Biochemist: The target is beta-barrel assembly machine subunit BamE from Alcaligenaceae: MSIALLLRRGACLLGTAALLAACASPAGIQPGESGSAVTTRLGRPTLERPLPGGGQRLIYSSQPMGQYAWITDVGPDGKVIGTTQALTSERFRMLDSGHWDTERLLFEFGPPAEITRVGLKGEQIVWGYRFREDGVWNSLMYVYVTDKGVVTRYHPGPDPLMEPRFQLGM

The starting minibinder is: MSEEEKEMLIEDILVQVNVFLRHQFGKTITYEELLEEAKEDLEVYLSAENLDEARKKFRKSAFKFFKLFQ

Predicted structure:
Amino acid sequence: MSIALLLRRGACLLGTAALLAACASPAGIQPGESGSAVTTRLGRPTLERPLPGGGQRLIYSSQPMGQYAWITDVGPDGKVIGTTQALTSERFRMLDSGHWDTERLLFEFGPPAEITRVGLKGEQIVWGYRFREDGVWNSLMYVYVTDKGVVTRYHPGPDPLMEPRFQLGM
Amino acid sequence: MSEEEKEMLIEDILVQVNVFLRHQFGKTITYEELLEEAKEDLEVYLSAENLDEARKKFRKSAFKFFKLFQ
Repeated sequence: MSIALLLRRGACLLGTAALLAACASPAGIQPGESGSAVTTRLGRPTLERPLPGGGQRLIYSSQPMGQYAWITDVGPDGKVIGTTQALTSERFRMLDSGHWDTERLLFEFGPPAEITRVGLKGEQIVWGYRFREDGVWNSLMYVYVTDKGVVTRYHPGPDPLMEPRFQLGM
Repeated sequence: MSEEEKEMLIEDILVQVNVFLRHQFGKTITYEELLEEAKEDLEVYLSAENLDEARKKFRKSAFKFFKLFQ
């Protein structure tokens, strides 16, 4: 009983930690808070990048298995500038304009869930981002990249790992 | 849709099929196999007015479409 209870608490804590991370997620972090307080609370970021003009971007990604990535920008004074959910339909529409490469993808969305080569010689590369699309759909964002790291197109699609349990009439 | 848009749609569908098949069955199919096996099913998407409408149609029936290749 006690060991099983501890294991269930461990599983609940992992599930609770995900819920607590959502409740204590970067959305609850206010501008002006200490960047060191963010890393103390959330741990080491998945990815860290310098911001233009100074400071650091911290990315807390749940890829490959989760659907979220949180961006917390910290200014050169060590204080939080802001926080946002990186993996949304609205943010992916940023790909419609400007020049995009793999470094910019990492900067704006963090690491993908999966990188897949397609075609007979692997001439197309797909960066797949798992996300909760519009609050309703379990989706991948397919981002197409050339061998030189240039983004050429993108589209969402269903997440094959999240196939609906019942496919009848759906 | 233009011929170029249709070709892009088929390629994008092939990528999605192969992501599914790889994860579920450890396999992939070729462009030619997609066309050969799913000719009639693809026409549903290729007949759409534009890429956005075609992708919307595909999203609604994607898992049924994937099952063609099990």

Structural biologist: All structures and binding effects here come from computation rather than measurement.

Biochemist: Is the Q24R, K67V mutant worse at binding than the starting design?

Structural biologist: No, it is predicted to be better, and both mutations stay. In binder helix 1, Q24 hydrogen-bonds to the backbone of target P160, whereas R24 rests against target L161. In helix 3, K67 only grazes the target and V67 makes no lasting contact. Neither mutation can take sole credit.

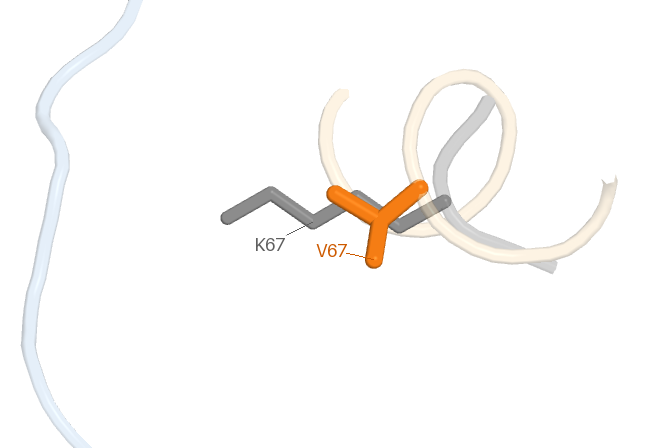
K67V, old side chain gray and new orange, with no target residue (blue in close-ups) near enough to draw. These views use one predicted model apiece and draw its polar contacts as dashes; the text counts only contacts that most of the models share.

Biochemist: So if I add V19A and H23Q, does binding go down?

Structural biologist: No, predicted binding goes up, and both carry forward. The smaller A19 keeps target Y142 but leaves T116 and V126. Q23 retains histidine's hydrogen bond to target E114 and adds one to R130, as an amide can both donate and accept. The binder shifts, and its E11 gains a salt bridge to target R153.

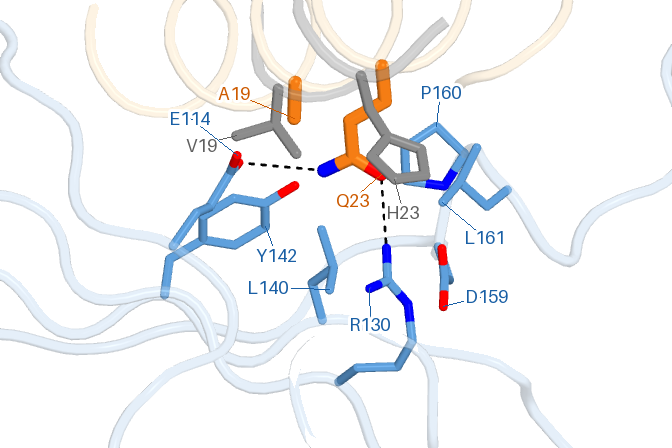
V19A and H23Q, with target E114, R130, Y142, P160 and L161.

Biochemist: Summarise the binding consequence of D12S with A19M.

Structural biologist: Reduced binding, by prediction. In helix 1, serine loses D12's salt bridge to target R153 and hydrogen bond to Y144. M19 reaches target E114 and G128, but the extra contact apparently does not compensate.

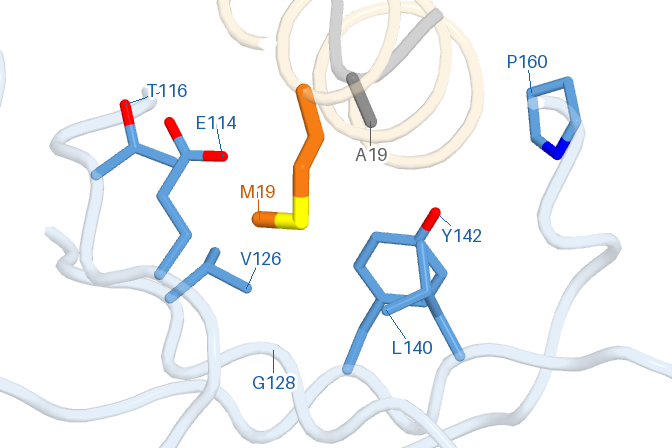
A19M, with target E114, G128 and Y142.

Biochemist: Does binding survive D41I and R59H intact?

Structural biologist: No, it is predicted to weaken sharply. In helix 3, R59 forms a salt bridge with target E133 and a hydrogen bond with S139; the shorter, mostly neutral histidine makes neither. Binder position 41, in helix 2, has no stable target contact either way, though it could affect folding.

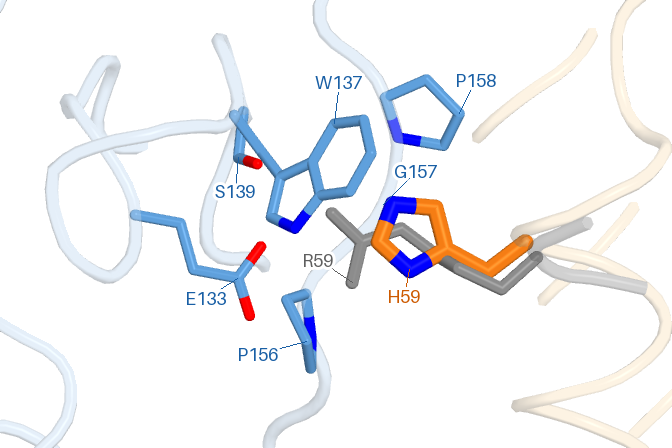
R59H, with target E133, S139, G157 and P158.

Biochemist: Is the M8I, L68K mutant worse than the best design so far?

Structural biologist: No, it is predicted to bind better, so both are kept. I8 lies against target R153 as methionine does, and binder position 68 stays off the interface. Binder D12 gains a hydrogen bond to target H155, but the mutated residues' own contacts don't explain the gain.

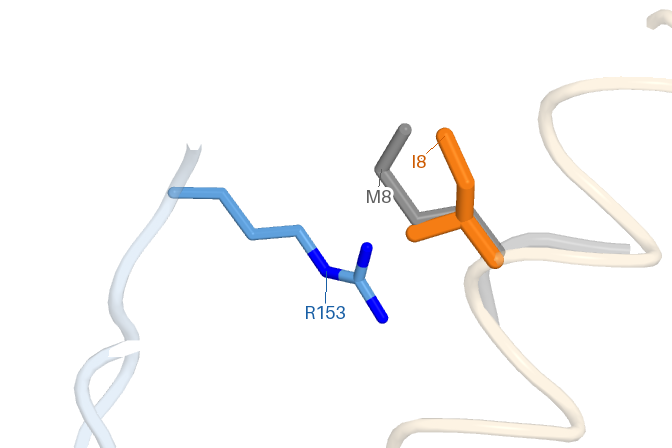
M8I, with target R153.

Biochemist: If I introduce F63V and V67K, does binding go down?

Structural biologist: Yes, it drops in the model. Binder F63 covers target P158 and P160, whose rings suit an aromatic partner. V63 instead meets target E163, R165 and F166, and K67 also touches the last two.

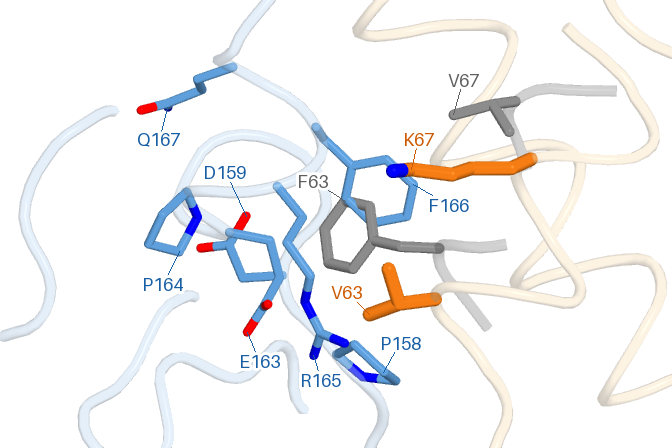
F63V and V67K, with target P158, E163, R165 and F166.

Biochemist: What is the consequence of F63V with F65H?

Structural biologist: Reduced predicted binding. V63 again leaves both target prolines, while binder position 65 has no persistent contact before or after. Losing the ring at 63 is the likely common cause.

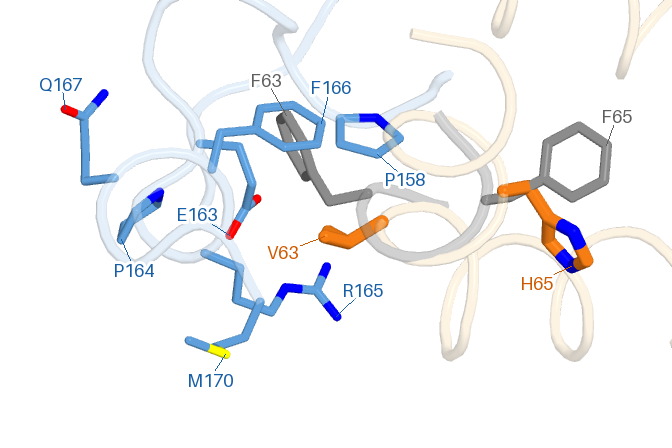
F63V and F65H, with target P158, R165 and F166.

Biochemist: Does binding survive D12N and R24Q?

Structural biologist: It is expected to weaken. N12 keeps the hydrogen bond to target Y144 but loses the one to H155 and the R153 salt bridge. Q24 gives up the salt bridge that R24 now makes with target E163. Asparagine is shaped much like aspartate, so charge may be what matters.

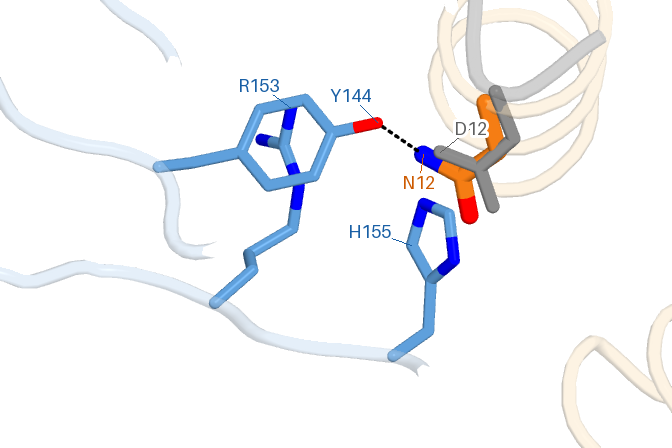
D12N, with target Y144, R153 and H155.

Biochemist: Is the Q23L, F63V mutant worse at binding?

Structural biologist: Yes, it is predicted to be worse. L23 still touches target P160 and L161 but cannot hydrogen-bond to E114 or R130. V63 keeps target P158 this time, yet loses P160.

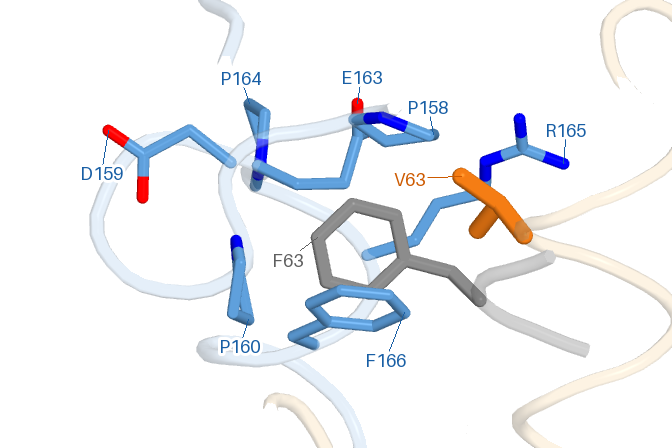
F63V, with target P158, P160 and F166.

Biochemist: So with Q23I and F66V, does binding go down?

Structural biologist: Yes, computed binding drops. I23 likewise preserves packing while forfeiting both hydrogen bonds. In helix 3, F66 sits against target P158, whereas the smaller valine contacts target F166.

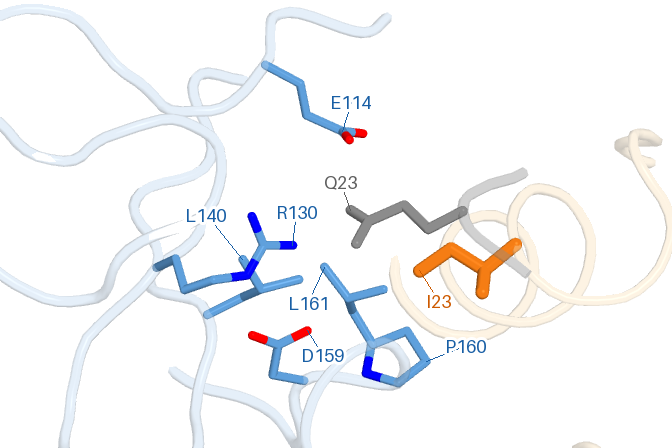
Q23I, with target E114, R130, P160 and L161.

Biochemist: Summarise the effect of D12T with V15I.

Structural biologist: Greatly reduced binding is predicted. T12 still touches target H155 but loses all of aspartate's polar links. Binder V15 nestles among target V118, V126, Y142 and Y144; isoleucine loses V126. The binder also shifts, perhaps because this hydrophobic patch has little spare room.

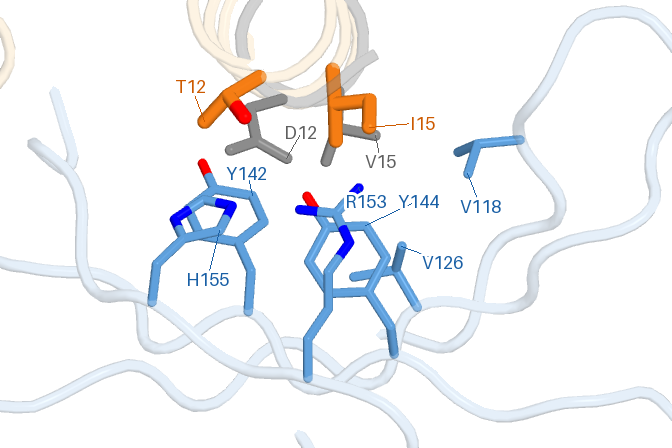
D12T and V15I, with target V118, V126, Y142, Y144, R153 and H155.

Biochemist: Does binding come through D12H and R59K intact?

Structural biologist: No, modelled binding weakens greatly. H12 hydrogen-bonds to target R153 in place of the salt bridge. K59 still pairs with target E133 but loses S139, P156 and G157, suggesting that arginine offers more than charge.

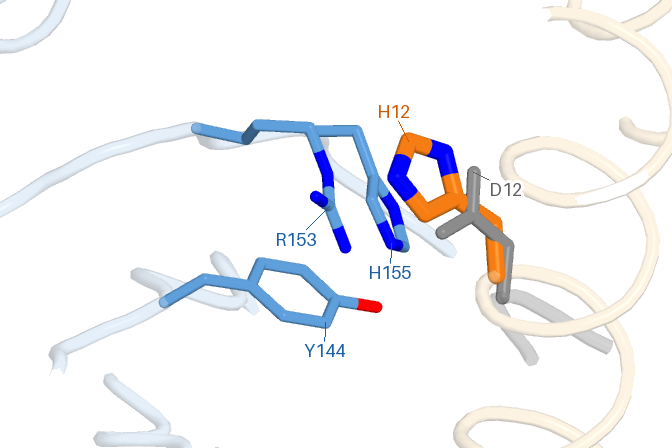
D12H, with target Y144, R153 and H155.

Biochemist: Is the V15Y, R22E mutant worse than the best design so far?

Structural biologist: Yes, far worse in the prediction, and the binder cannot be placed reliably. Tyrosine may overfill V15's site. Binder R22 forms a salt bridge with target E114, which a glutamate would probably repel.

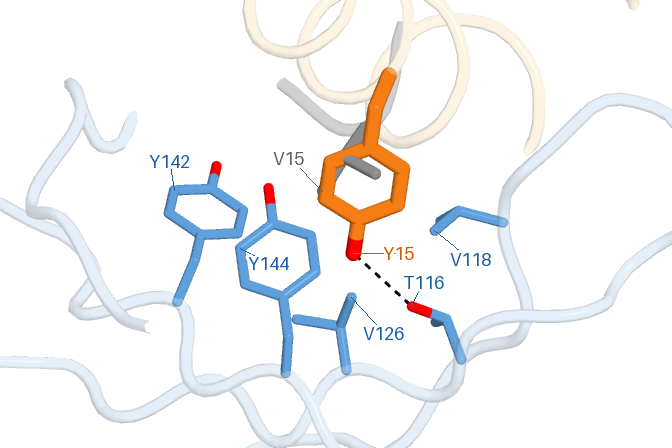
V15Y, with target V118, V126, Y142 and Y144.

Biochemist: If I introduce D12V and Q23F, does binding fall?

Structural biologist: Yes, predicted binding falls steeply. V12 still touches target H155, and F23 target P160 and L161, but their predecessors' hydrogen bonds and salt bridge are gone. Packing alone seems insufficient beside these charged target residues.

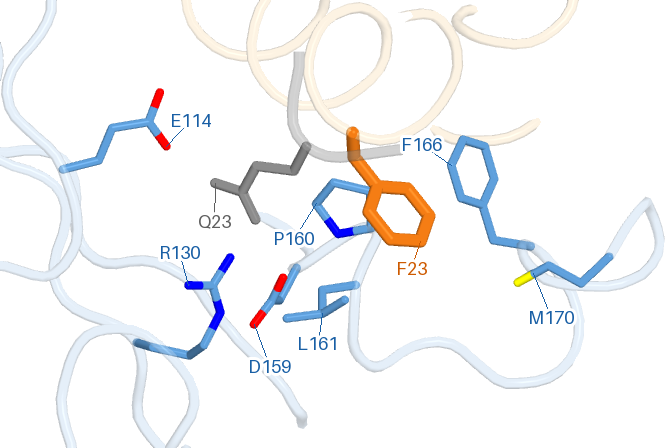
Q23F, with target E114, R130, P160 and L161.

Biochemist: Sum up D12P with A62G.

Structural biologist: Much weaker predicted binding, with no trustworthy placement. Proline removes D12's charge and may disrupt helix 1. Glycine removes A62's methyl group, which meets target P158, and may loosen helix 3.

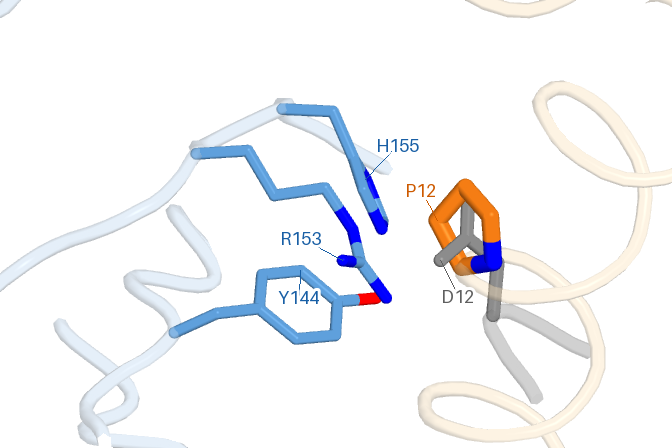
D12P, with target Y144, R153 and H155.

Biochemist: Does binding survive E11V and R22H intact?

Structural biologist: No, it is expected to weaken severely. V11 loses glutamate's salt bridge to target R153 and hydrogen bond to Q124, and only skims the surface. H22 hydrogen-bonds to target E114, replacing another salt bridge.

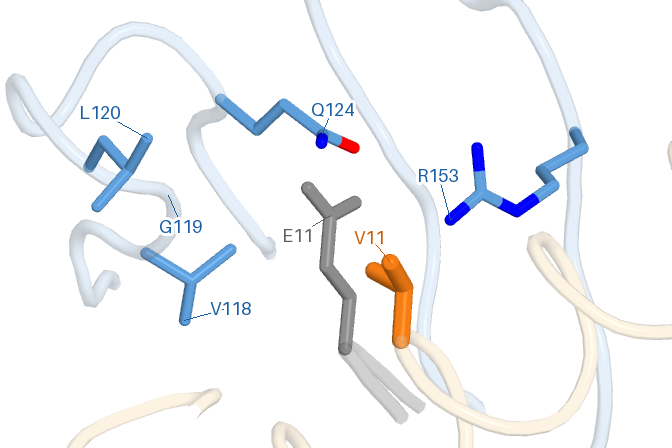
E11V, with target V118, Q124 and R153.

Biochemist: Is the A19S, Q23K mutant a worse binder?

Structural biologist: Yes, it is predicted to be worse. The polar S19 only brushes target Y142, where alanine packs. K23 loses the hydrogen bonds to target E114 and R130; lysine cannot accept one from arginine and may be repelled by it.

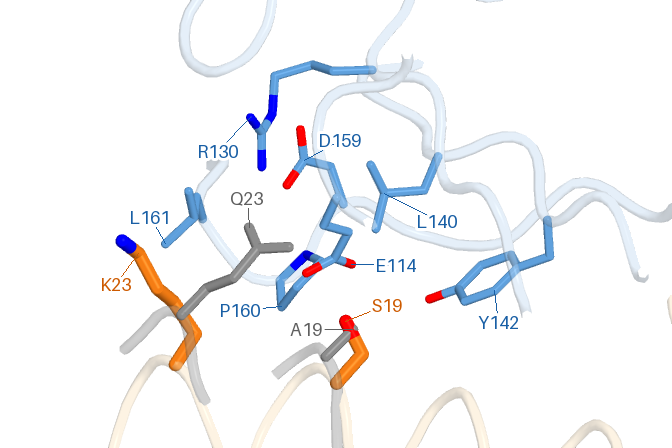
A19S and Q23K, with target E114, R130, Y142 and L161.

Biochemist: So with R59H and S61N, does binding go down?

Structural biologist: Yes, it drops in the model. H59 hydrogen-bonds to the backbone of target P156 but loses E133 and S139. Binder position 61 has no lasting target contact in either form.

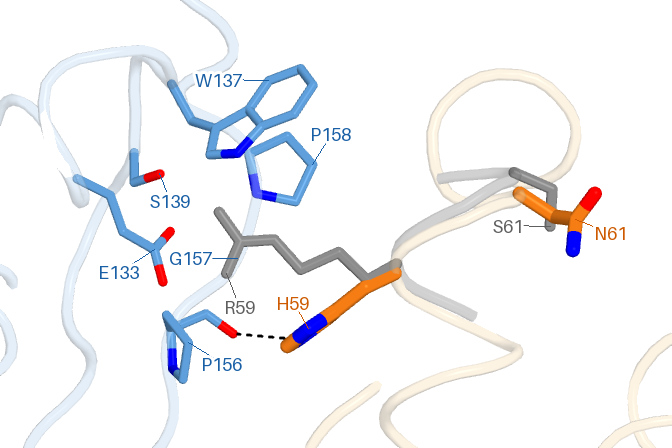
R59H and S61N, with target E133, S139 and P156.

Biochemist: Which design is best overall?

Structural biologist: The one carrying M8I, V19A, H23Q, Q24R, K67V and L68K. It is predicted to bind far better than the start, with a confidently modelled interface: MSEEEKEILIEDILVQVNAFLRQRFGKTITYEELLEEAKEDLEVYLSAENLDEARKKFRKSAFKFFVKFQ

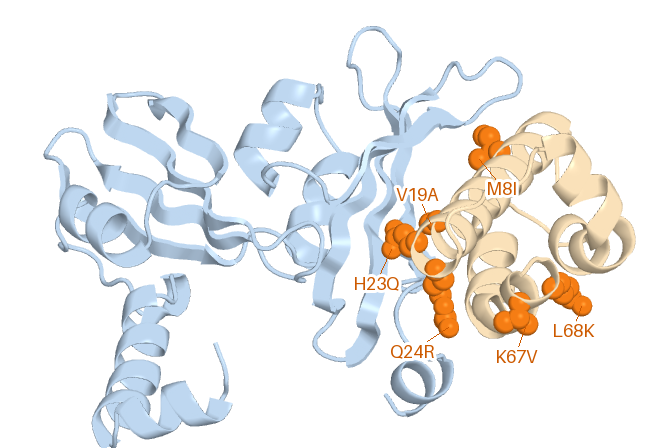
The final complex, target pale blue and binder pale orange, with side chains that differ from the start as orange spheres.

Biochemist: What does this target want from a binder?

Structural biologist: The mutations come in pairs, so individual roles are inferred. On binder helix 1, the predictions favor acidic E11 and D12 facing target R153, with D12 also bonding to Y144 and H155. They favor compact, nonpolar V15 and A19 around target Y142, positive R22 and R24 opposite target E114 and E163, and the Q23 amide linking target E114 and R130.

On helix 3, they favor R59 reaching target E133 and S139, with small A62 and aromatic F63 and F66 around target P158. They argue against removing the paired charges, putting hydrophobic residues or lysine at 23, enlarging 15 or 19, shrinking those aromatics, or placing proline or glycine in the contact helices.